# Reading the interface of a minibinder against Centromere protein X

A phenylalanine at the very end of the chain was the most distinctive residue of this site on bovine Centromere protein X, offering both an aromatic ring and backbone hydrogen bonds.

Target sequence: MEETGAVFRKELVSKLLHLHFKDKKTKVSGDALQLVAELLKIFVVEAAIRSVRQAQAEGLAHVDVEQLEKVLPQLLLDF

Starting minibinder, 94 residues: SMEEEIIKYWLELLIDALERFIEREEKNGNEKMAKYLKALVKLLKIVLRADEEPVPAEEVKEAVEELLDLVDKYGIPAKKFKALVSIAKEILDQ

The predicted pose of the binder on its target:
Amino acid sequence: MEETGAVFRKELVSKLLHLHFKDKKTKVSGDALQLVAELLKIFVVEAAIRSVRQAQAEGLAHVDVEQLEKVLPQLLLDF
Amino acid sequence: SMEEEIIKYWLELLIDALERFIEREEKNGNEKMAKYLKALVKLLKIVLRADEEPVPAEEVKEAVEELLDLVDKYGIPAKKFKALVSIAKEILDQ
Repeated sequence: MEETGAVFRKELVSKLLHLHFKDKKTKVSGDALQLVAELLKIFVVEAAIRSVRQAQAEGLAHVDVEQLEKVLPQLLLDF
Repeated sequence: SMEEEIIKYWLELLIDALERFIEREEKNGNEKMAKYLKALVKLLKIVLRADEEPVPAEEVKEAVEELLDLVDKYGIPAKKFKALVSIAKEILDQ
């Protein structure tokens, strides 16, 4: 169950959730959840990119929560 | 998959960072921003949980409505979140 495009991975999770509920109303709510998940994935990826850059600027070998905290003010303004 | 595990790792780290930032906002008296960020964290936690178990439609709807209400009520500069979550709410209202 491996997908080659990052854009579509949450669709699989959403489709599995729809099978679990087995009705049309559940499918509609699953589509909304999938949309929210895809949108928040962009936010998470951007947060990751910025915190890696922050760690590099600090001369660190890895990212801890502190680097993510430092990028949050601007990240939140950009979203 | 490996990509899903990487996204989950970063999502968990981001939630941790947001919760620390919320505590600072509360300590500094920025209650409106803190309430908004708590609603955002709730939505992020729903996404995290949805990877492992079903999430009720009503819970997603309530979280989406709360976030939008706080953005509008407090004038939060969250243009991308407002635009995108509004589409999700329209889907849920059908």

Every structure and binding effect here was computed by a prediction model, and none was measured.

Binder helix 1 lay against target residues including Phe43, Val65, Leu68 and Leu72, while helix 2 covered target Leu33 and Leu40. Helix 4 reached from target Phe79 to Val28. I call the best design so far the template. Substitutions always refer to the binder.

## Variant 1: Lys80Arg, Ile91Leu

Binder Lys80 hydrogen-bonded to the backbone of target Asp78 and Phe79, and Ile91 touched target Val28 and Ala32. Predicted binding for this variant was on par with the template's.

Arg80 kept the bond to target Phe79, lost the one to Asp78 and approached target Arg9, a like charge. Leu91 traded target Val28 for Leu35. Both substitutions preserved side-chain character, perhaps explaining the tie.

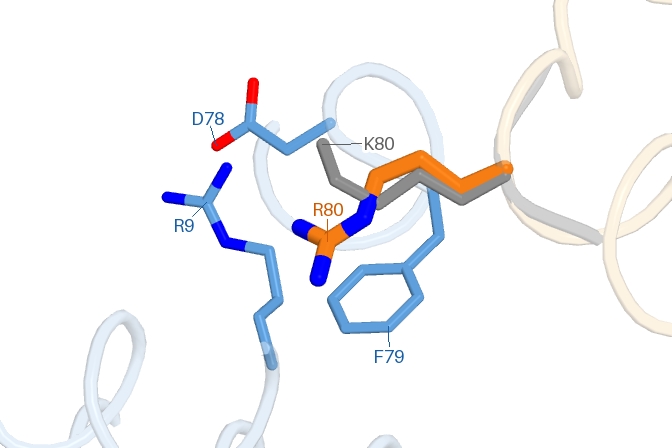
Lys80Arg near target Arg9, Asp78 and Phe79, with the old binder overlaid on the new pose (old side chain gray, new orange, target residues blue). Throughout, dashed lines are the polar contacts of just the one model drawn; the text goes by what most predictions agree on, which may be fewer bonds.

## Variant 2: Leu44Ser, Ala50Trp, Val55Trp, Leu92Ser

Binder Leu44 rested against target Leu40, and Leu92 against target Ser29 and Ala32. Ala50 touched target Leu33, which Val55 only grazed. Together, these substitutions were predicted to strongly disfavor binding.

Trp50 reached target Gln34 and Ala37, and Trp55 met target Leu33, but both serines largely lost contact. Stripping away hydrophobic surface may have hurt, as may accommodating the bulky rings.

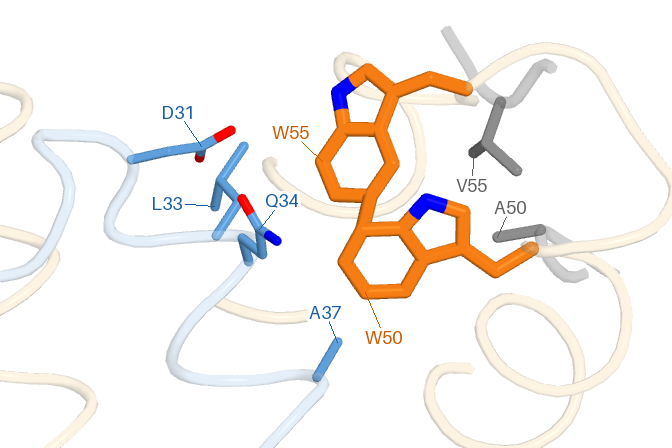
Ala50Trp and Val55Trp near target Leu33, Gln34 and Ala37, with the old binder overlaid.

## Variant 3: Leu13Ile, Ala57Leu

Binder Leu13 contacted target Val65 and Leu68, while Ala57 brushed target Ser29. My read of the prediction: probably a large loss in affinity.

Ile13 kept only target Val65, and Leu57 met target Val13 and Ser29. Isoleucine branches nearer the backbone than leucine and may have fitted helix 1 poorly, though the added bulk at 57 could also have been responsible.

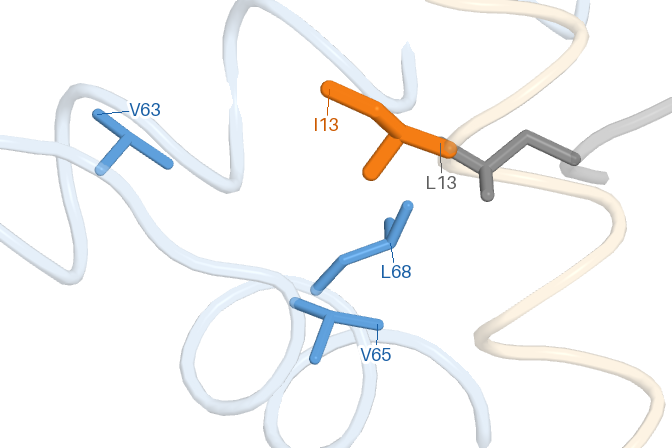
Leu13Ile beside target Val63, Val65 and Leu68.

## Variant 4: Glu3Ser, Tyr9Phe, Ala50Met, Ile91Leu

Binder Glu3 had no steady partner, and Tyr9 skimmed target Val63. Ala50 touched target Leu33, and Ile91 target Val28 and Ala32. Modelled binding was slightly weaker than the template's.

Ser3 and Phe9 made no lasting contact, Met50 spanned target Leu33 and Ala37, and Leu91 switched to target Leu17 and Phe21. That switch might have reflected poorer seating of helix 4, but no single cause was isolated.

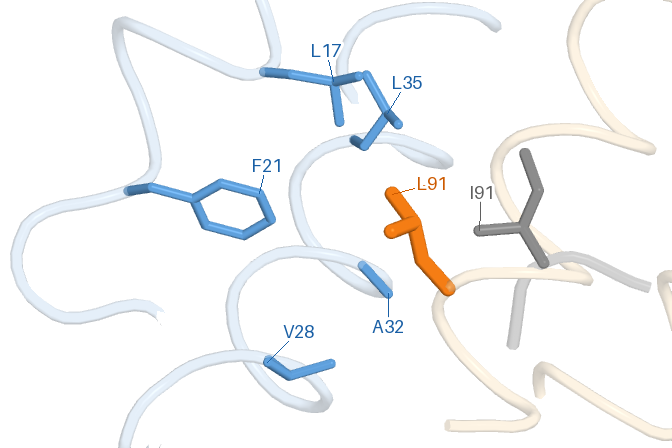
Ile91Leu with target Leu17, Phe21, Val28 and Ala32.

## Variant 5: Lys80Arg, Leu84Val, Leu92Phe

Binder Lys80 held the target's tail, Leu84 touched target Leu39, and Leu92 met target Ser29 and Ala32. These helix 4 substitutions had a neutral influence on predicted binding.

The pose shifted, and Arg80 retained target Phe79 but not Asp78. Val84 added target Leu35, and Phe92 lay against target Ala32 and Leu33. Contacts lost by binder Ile7 and Leu43 may have offset any gains.

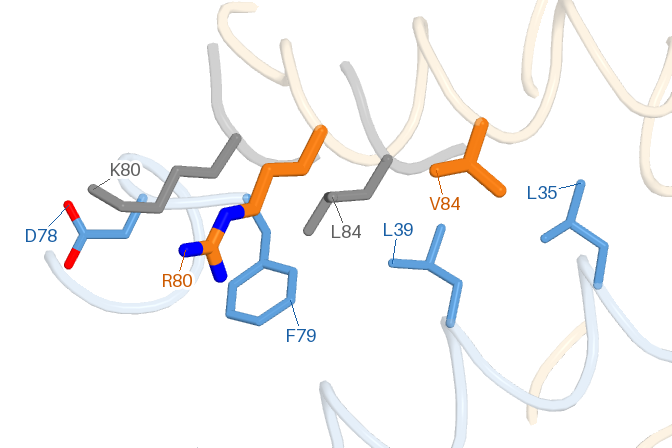
Lys80Arg and Leu84Val with target Leu35, Leu39, Asp78 and Phe79.

## Variant 6: Asp51Glu, Leu92Tyr

Binder Asp51 lacked a steady partner, and Leu92 sat against target Ser29 and Ala32. The prediction pointed to a probable loss in affinity.

Glu51 formed a salt bridge with target Lys41, while Tyr92 touched only target Ala32. The pose moved, separating binder Leu43 and Leu44 from target Val36 and Leu40, respectively. The new charge pair apparently could not make up for the lost packing.

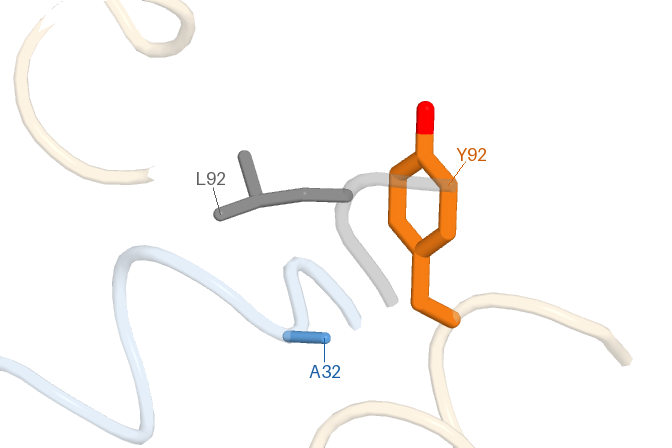
Leu92Tyr beside target Ala32, with the old binder overlaid.

## Variant 7: Leu11Gly, Asp16Glu, Asp51Leu, Leu92Phe

Binder Leu11 touched target Val44, Asp16 target Val65, and Leu92 target Ser29 and Ala32; Asp51 was unpartnered. This variant's predicted binding was stronger, and it became the template.

Leu51 found target Leu17, Phe92 covered target Val28 and Ala32, and Glu16 stayed on target Val65. Gly11 nearly lost target Val44, while binder Arg20 gained a salt bridge to target Glu66. The new hydrophobic contacts plausibly helped, but the credit belonged to the whole set.

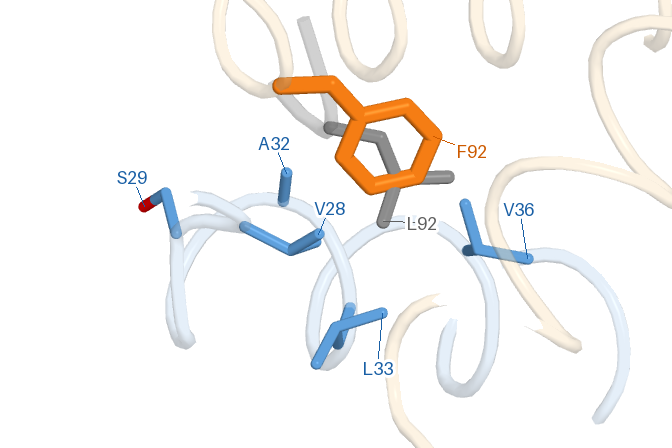
Leu92Phe among target Val28, Ser29, Ala32 and Leu33.

## Variant 8: Glu53Asn, Ala88Trp, Phe92Pro

Binder Glu53 grazed target His20, Ala88 contacted target Ala32 and Leu35, and Phe92 covered target Val28 and Ala32. The computed influence on binding was neutral.

Asn53 had no steady contact and Pro92 very little, but Trp88 spread across target Ala32, Leu33 and Val36. The new ring may have compensated for the one removed a helical turn away.

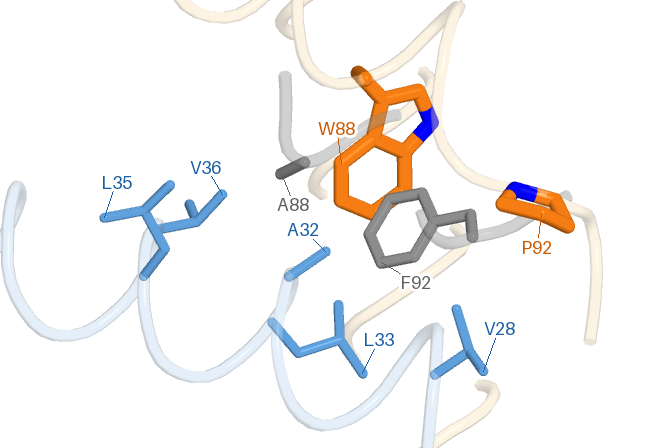
Ala88Trp and Phe92Pro with target Val28, Ala32, Leu33 and Val36.

## Variant 9: Lys80Arg, Leu84Val

Binder Lys80 still bonded to target Asp78 and Phe79, and Leu84 touched target Leu39. I read this prediction as probably a slight gain in affinity, and both substitutions entered the template.

Arg80 held only target Phe79, while Val84 met target Leu35, Val36 and Leu39. The shorter side chain may have let the helices nest more closely. The same pair had been part of a tie in variant 5, so any benefit seemed to depend on context.

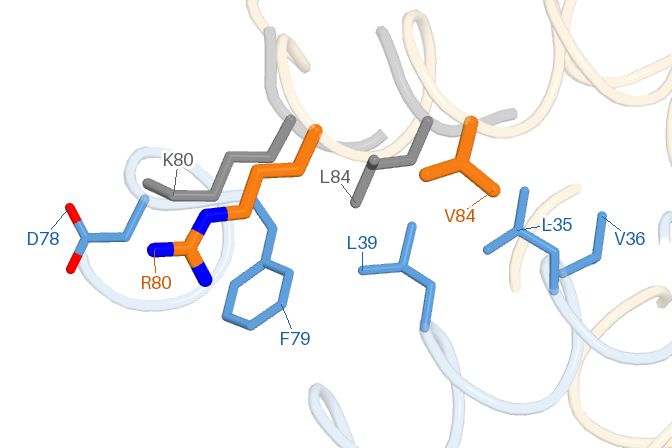
Lys80Arg and Leu84Val with target Leu35, Val36, Leu39 and Phe79.

## Variant 10: Phe21Ala, Val85Leu, Ile87Lys, Ile91Leu

Binder Phe21 covered target Leu72, Pro73 and Leu76, and Val85 had no steady partner. Ile87 brushed target Leu35, and Ile91 met target Val28 and Ala32. Binding was predicted to match the template's.

Ala21 gave up most of its patch, and Leu91 kept only target Ala32. Leu85 reached target Val36 and Leu39, and Lys87 leaned on target Leu35, possibly balancing those losses.

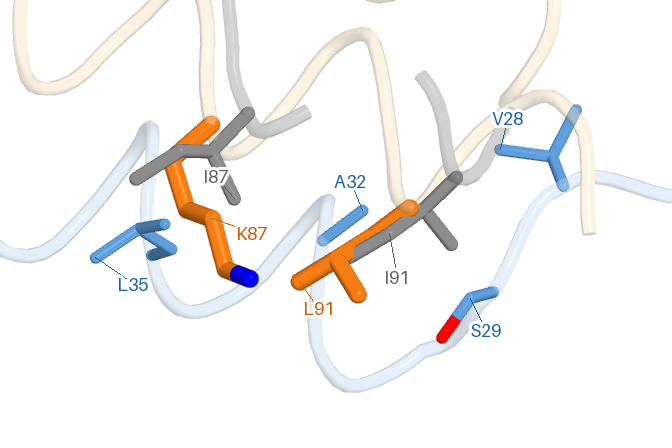
Ile91Leu and Ile87Lys near target Val28, Ala32 and Leu35.

## Variant 11: Ile7Leu, Phe21Arg, Ala57Pro, Ile91Leu

Binder Ile7 touched target Lys41, Phe21 the patch around target Leu72, and Ile91 target Val28 and Ala32. Ala57 shared a backbone hydrogen bond with target Lys22. In the model, these substitutions neither favored nor disfavored binding.

Leu7 added target Val44, Arg21 made only glancing contact, and Leu91 kept the same partners. Pro57 touched target Lys22 and Leu33 without the hydrogen bond. Gains and losses presumably cancelled.

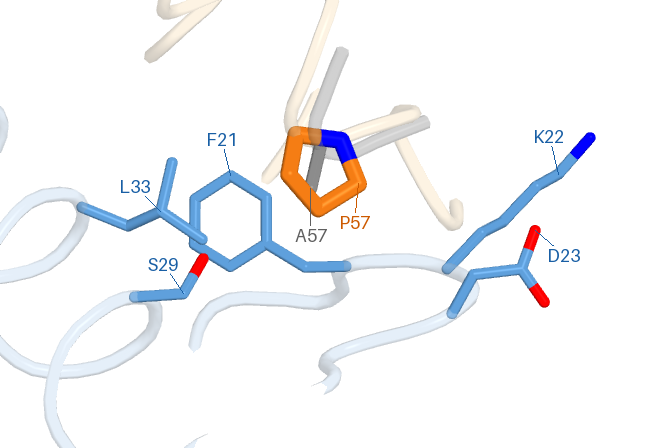
Ala57Pro near target Phe21, Lys22 and Leu33.

## Variant 12: Val85Leu, Ile91Leu

Binder Val85 had no lasting contact, whereas Ile91 touched target Val28 and Ala32. My read of the modelled affinity: probably no real difference.

The longer Leu85 again reached target Val36 and Leu39, but Leu91 lost target Val28, and binder Lys79 lost its backbone bond to target Phe79. This looked like an even trade along helix 4.

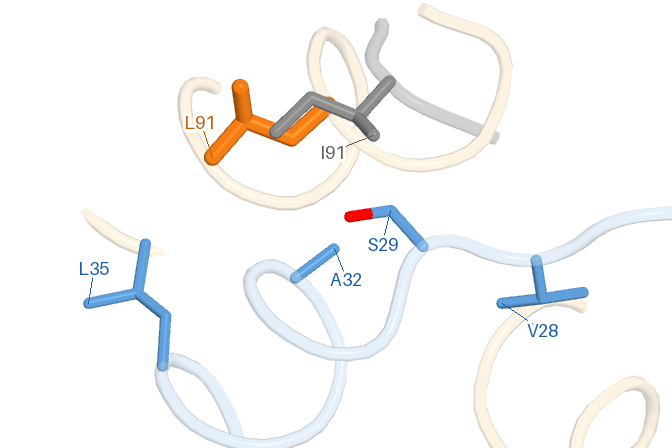
Ile91Leu beside target Val28, Ser29, Ala32 and Leu35.

## Variant 13: Glu4Asp, Phe21Ala, Ile91Leu

Binder Glu4 bonded to the backbone of target His18, Phe21 covered the patch around target Leu72, and Ile91 met target Val28 and Ala32. Computed binding was level with the template's.

Asp4 lost the bond, Ala21 only skimmed target Leu72, and Leu91 retained just target Ala32. The contacts did not explain the tie, though variants 10 and 11 also suggested that the ring at 21 was dispensable.

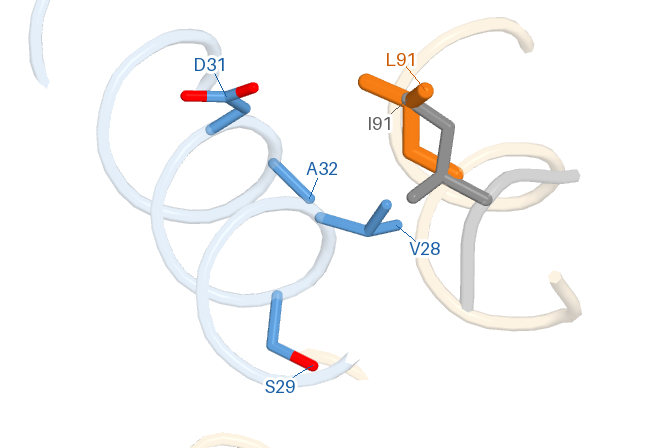
Ile91Leu with target Val28, Ser29, Asp31 and Ala32.

## Variant 14: Glu4His, Trp10Phe, Val60Met

Binder Glu4 bonded to target His18, Trp10 spanned target Ala48, Val52, Val63 and Leu68, and Val60 touched target Phe21 and Leu33. This combination was predicted to disfavor binding.

In a shifted pose, His4 had no steady partner, Phe10 lost target Leu68, and Met60 kept only target Leu33. Since variant 13 had tolerated losing the bond at position 4, I suspected the smaller ring at 10 or the longer chain at 60.

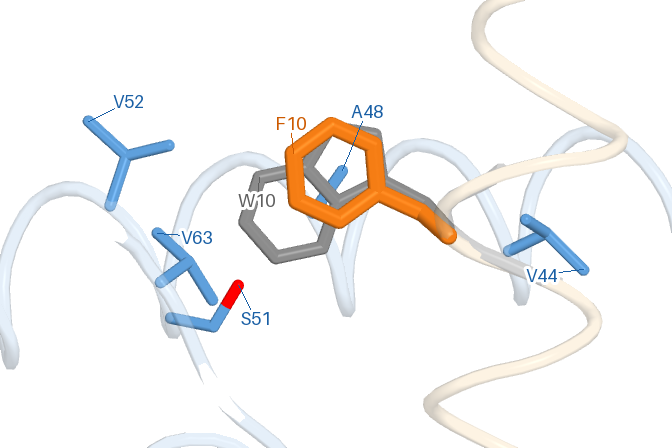
Trp10Phe near target Ala48, Val52 and Val63, with the old binder overlaid.

## Variant 15: Ala50Met, Val85Leu, Ile91Leu

Binder Ala50 shared a backbone bond with target His20 and touched target Phe21. Val85 was unpartnered, and Ile91 contacted target Val28 and Ala32. The prediction indicated a probable gain in affinity, and all three substitutions were kept.

Met50 lay against target Leu33, Leu85 against target Val36 and Leu39, and Leu91 against target Val28, Asp31 and Ala32. Variant 12 had lacked only Ala50Met, so the methionine appeared to make the difference, perhaps by molding its flexible chain to target Leu33. Its presence in the slightly weaker variant 4 suggested that it needed suitable surroundings.

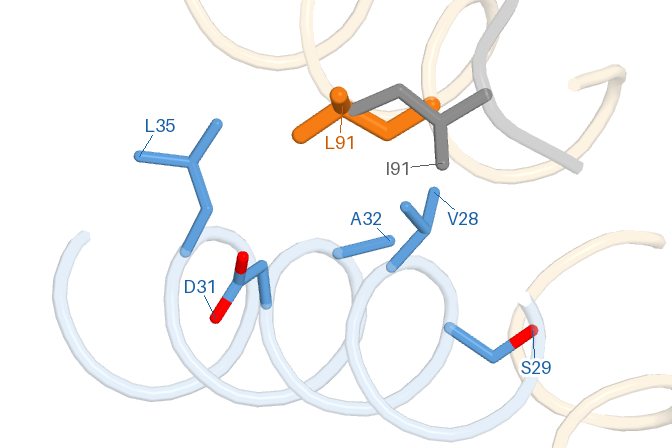
Ile91Leu among target Val28, Asp31, Ala32 and Leu35.

## What this target wants from a binder

Variant 15 was the best overall, with a confidently modelled interface and far better predicted binding than the start. It carried Leu11Gly, Asp16Glu, Ala50Met, Asp51Leu, Lys80Arg, Leu84Val, Val85Leu, Ile91Leu and Leu92Phe.

Final sequence: SMEEEIIKYWGELLIEALERFIEREEKNGNEKMAKYLKALVKLLKIVLRMLEEPVPAEEVKEAVEELLDLVDKYGIPAKRFKAVLSIAKELFDQ

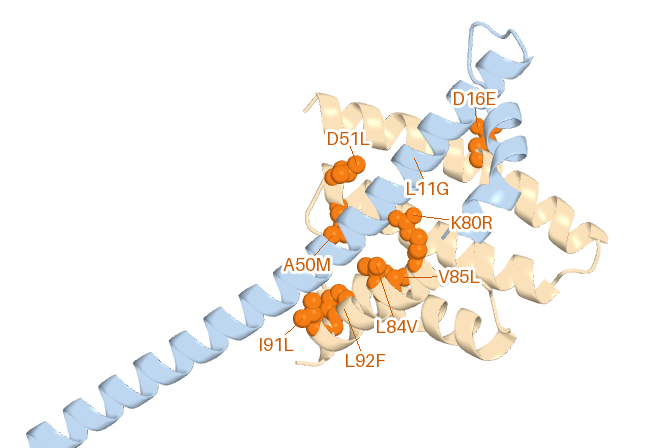
The final complex, with the target pale blue, the binder pale orange and side chains that differ from the start as orange spheres.

The predictions favored a broad hydrophobic face with charge at its edge. On binder helix 1, that meant a large aromatic at 10 and leucines at 13 and 14 around target Leu68, with Arg20 and Arg24 facing the target's acidic Glu66 and Glu69 patch. On helix 2, it meant aliphatic residues at 43, 44 and 47 over target Leu40, and methionine at 50 against target Leu33.

On helix 4, they favored backbone bonds and packing from binder Arg80 and Phe81 to target Phe79. Compact Val84 and longer Leu85 suited the surface around target Leu39, with nonpolar Leu91 and Phe92 over target Ala32. Binder position 21 was forgiving.

The substitutions to avoid, each judged only in combination, were serine or tyrosine at 92, serine at 44, tryptophans at 50 and 55, isoleucine at 13 with leucine at 57, and a smaller ring at 10 with methionine at 60. Added contacts were no guarantee of better predicted binding when existing hydrophobic packing was lost.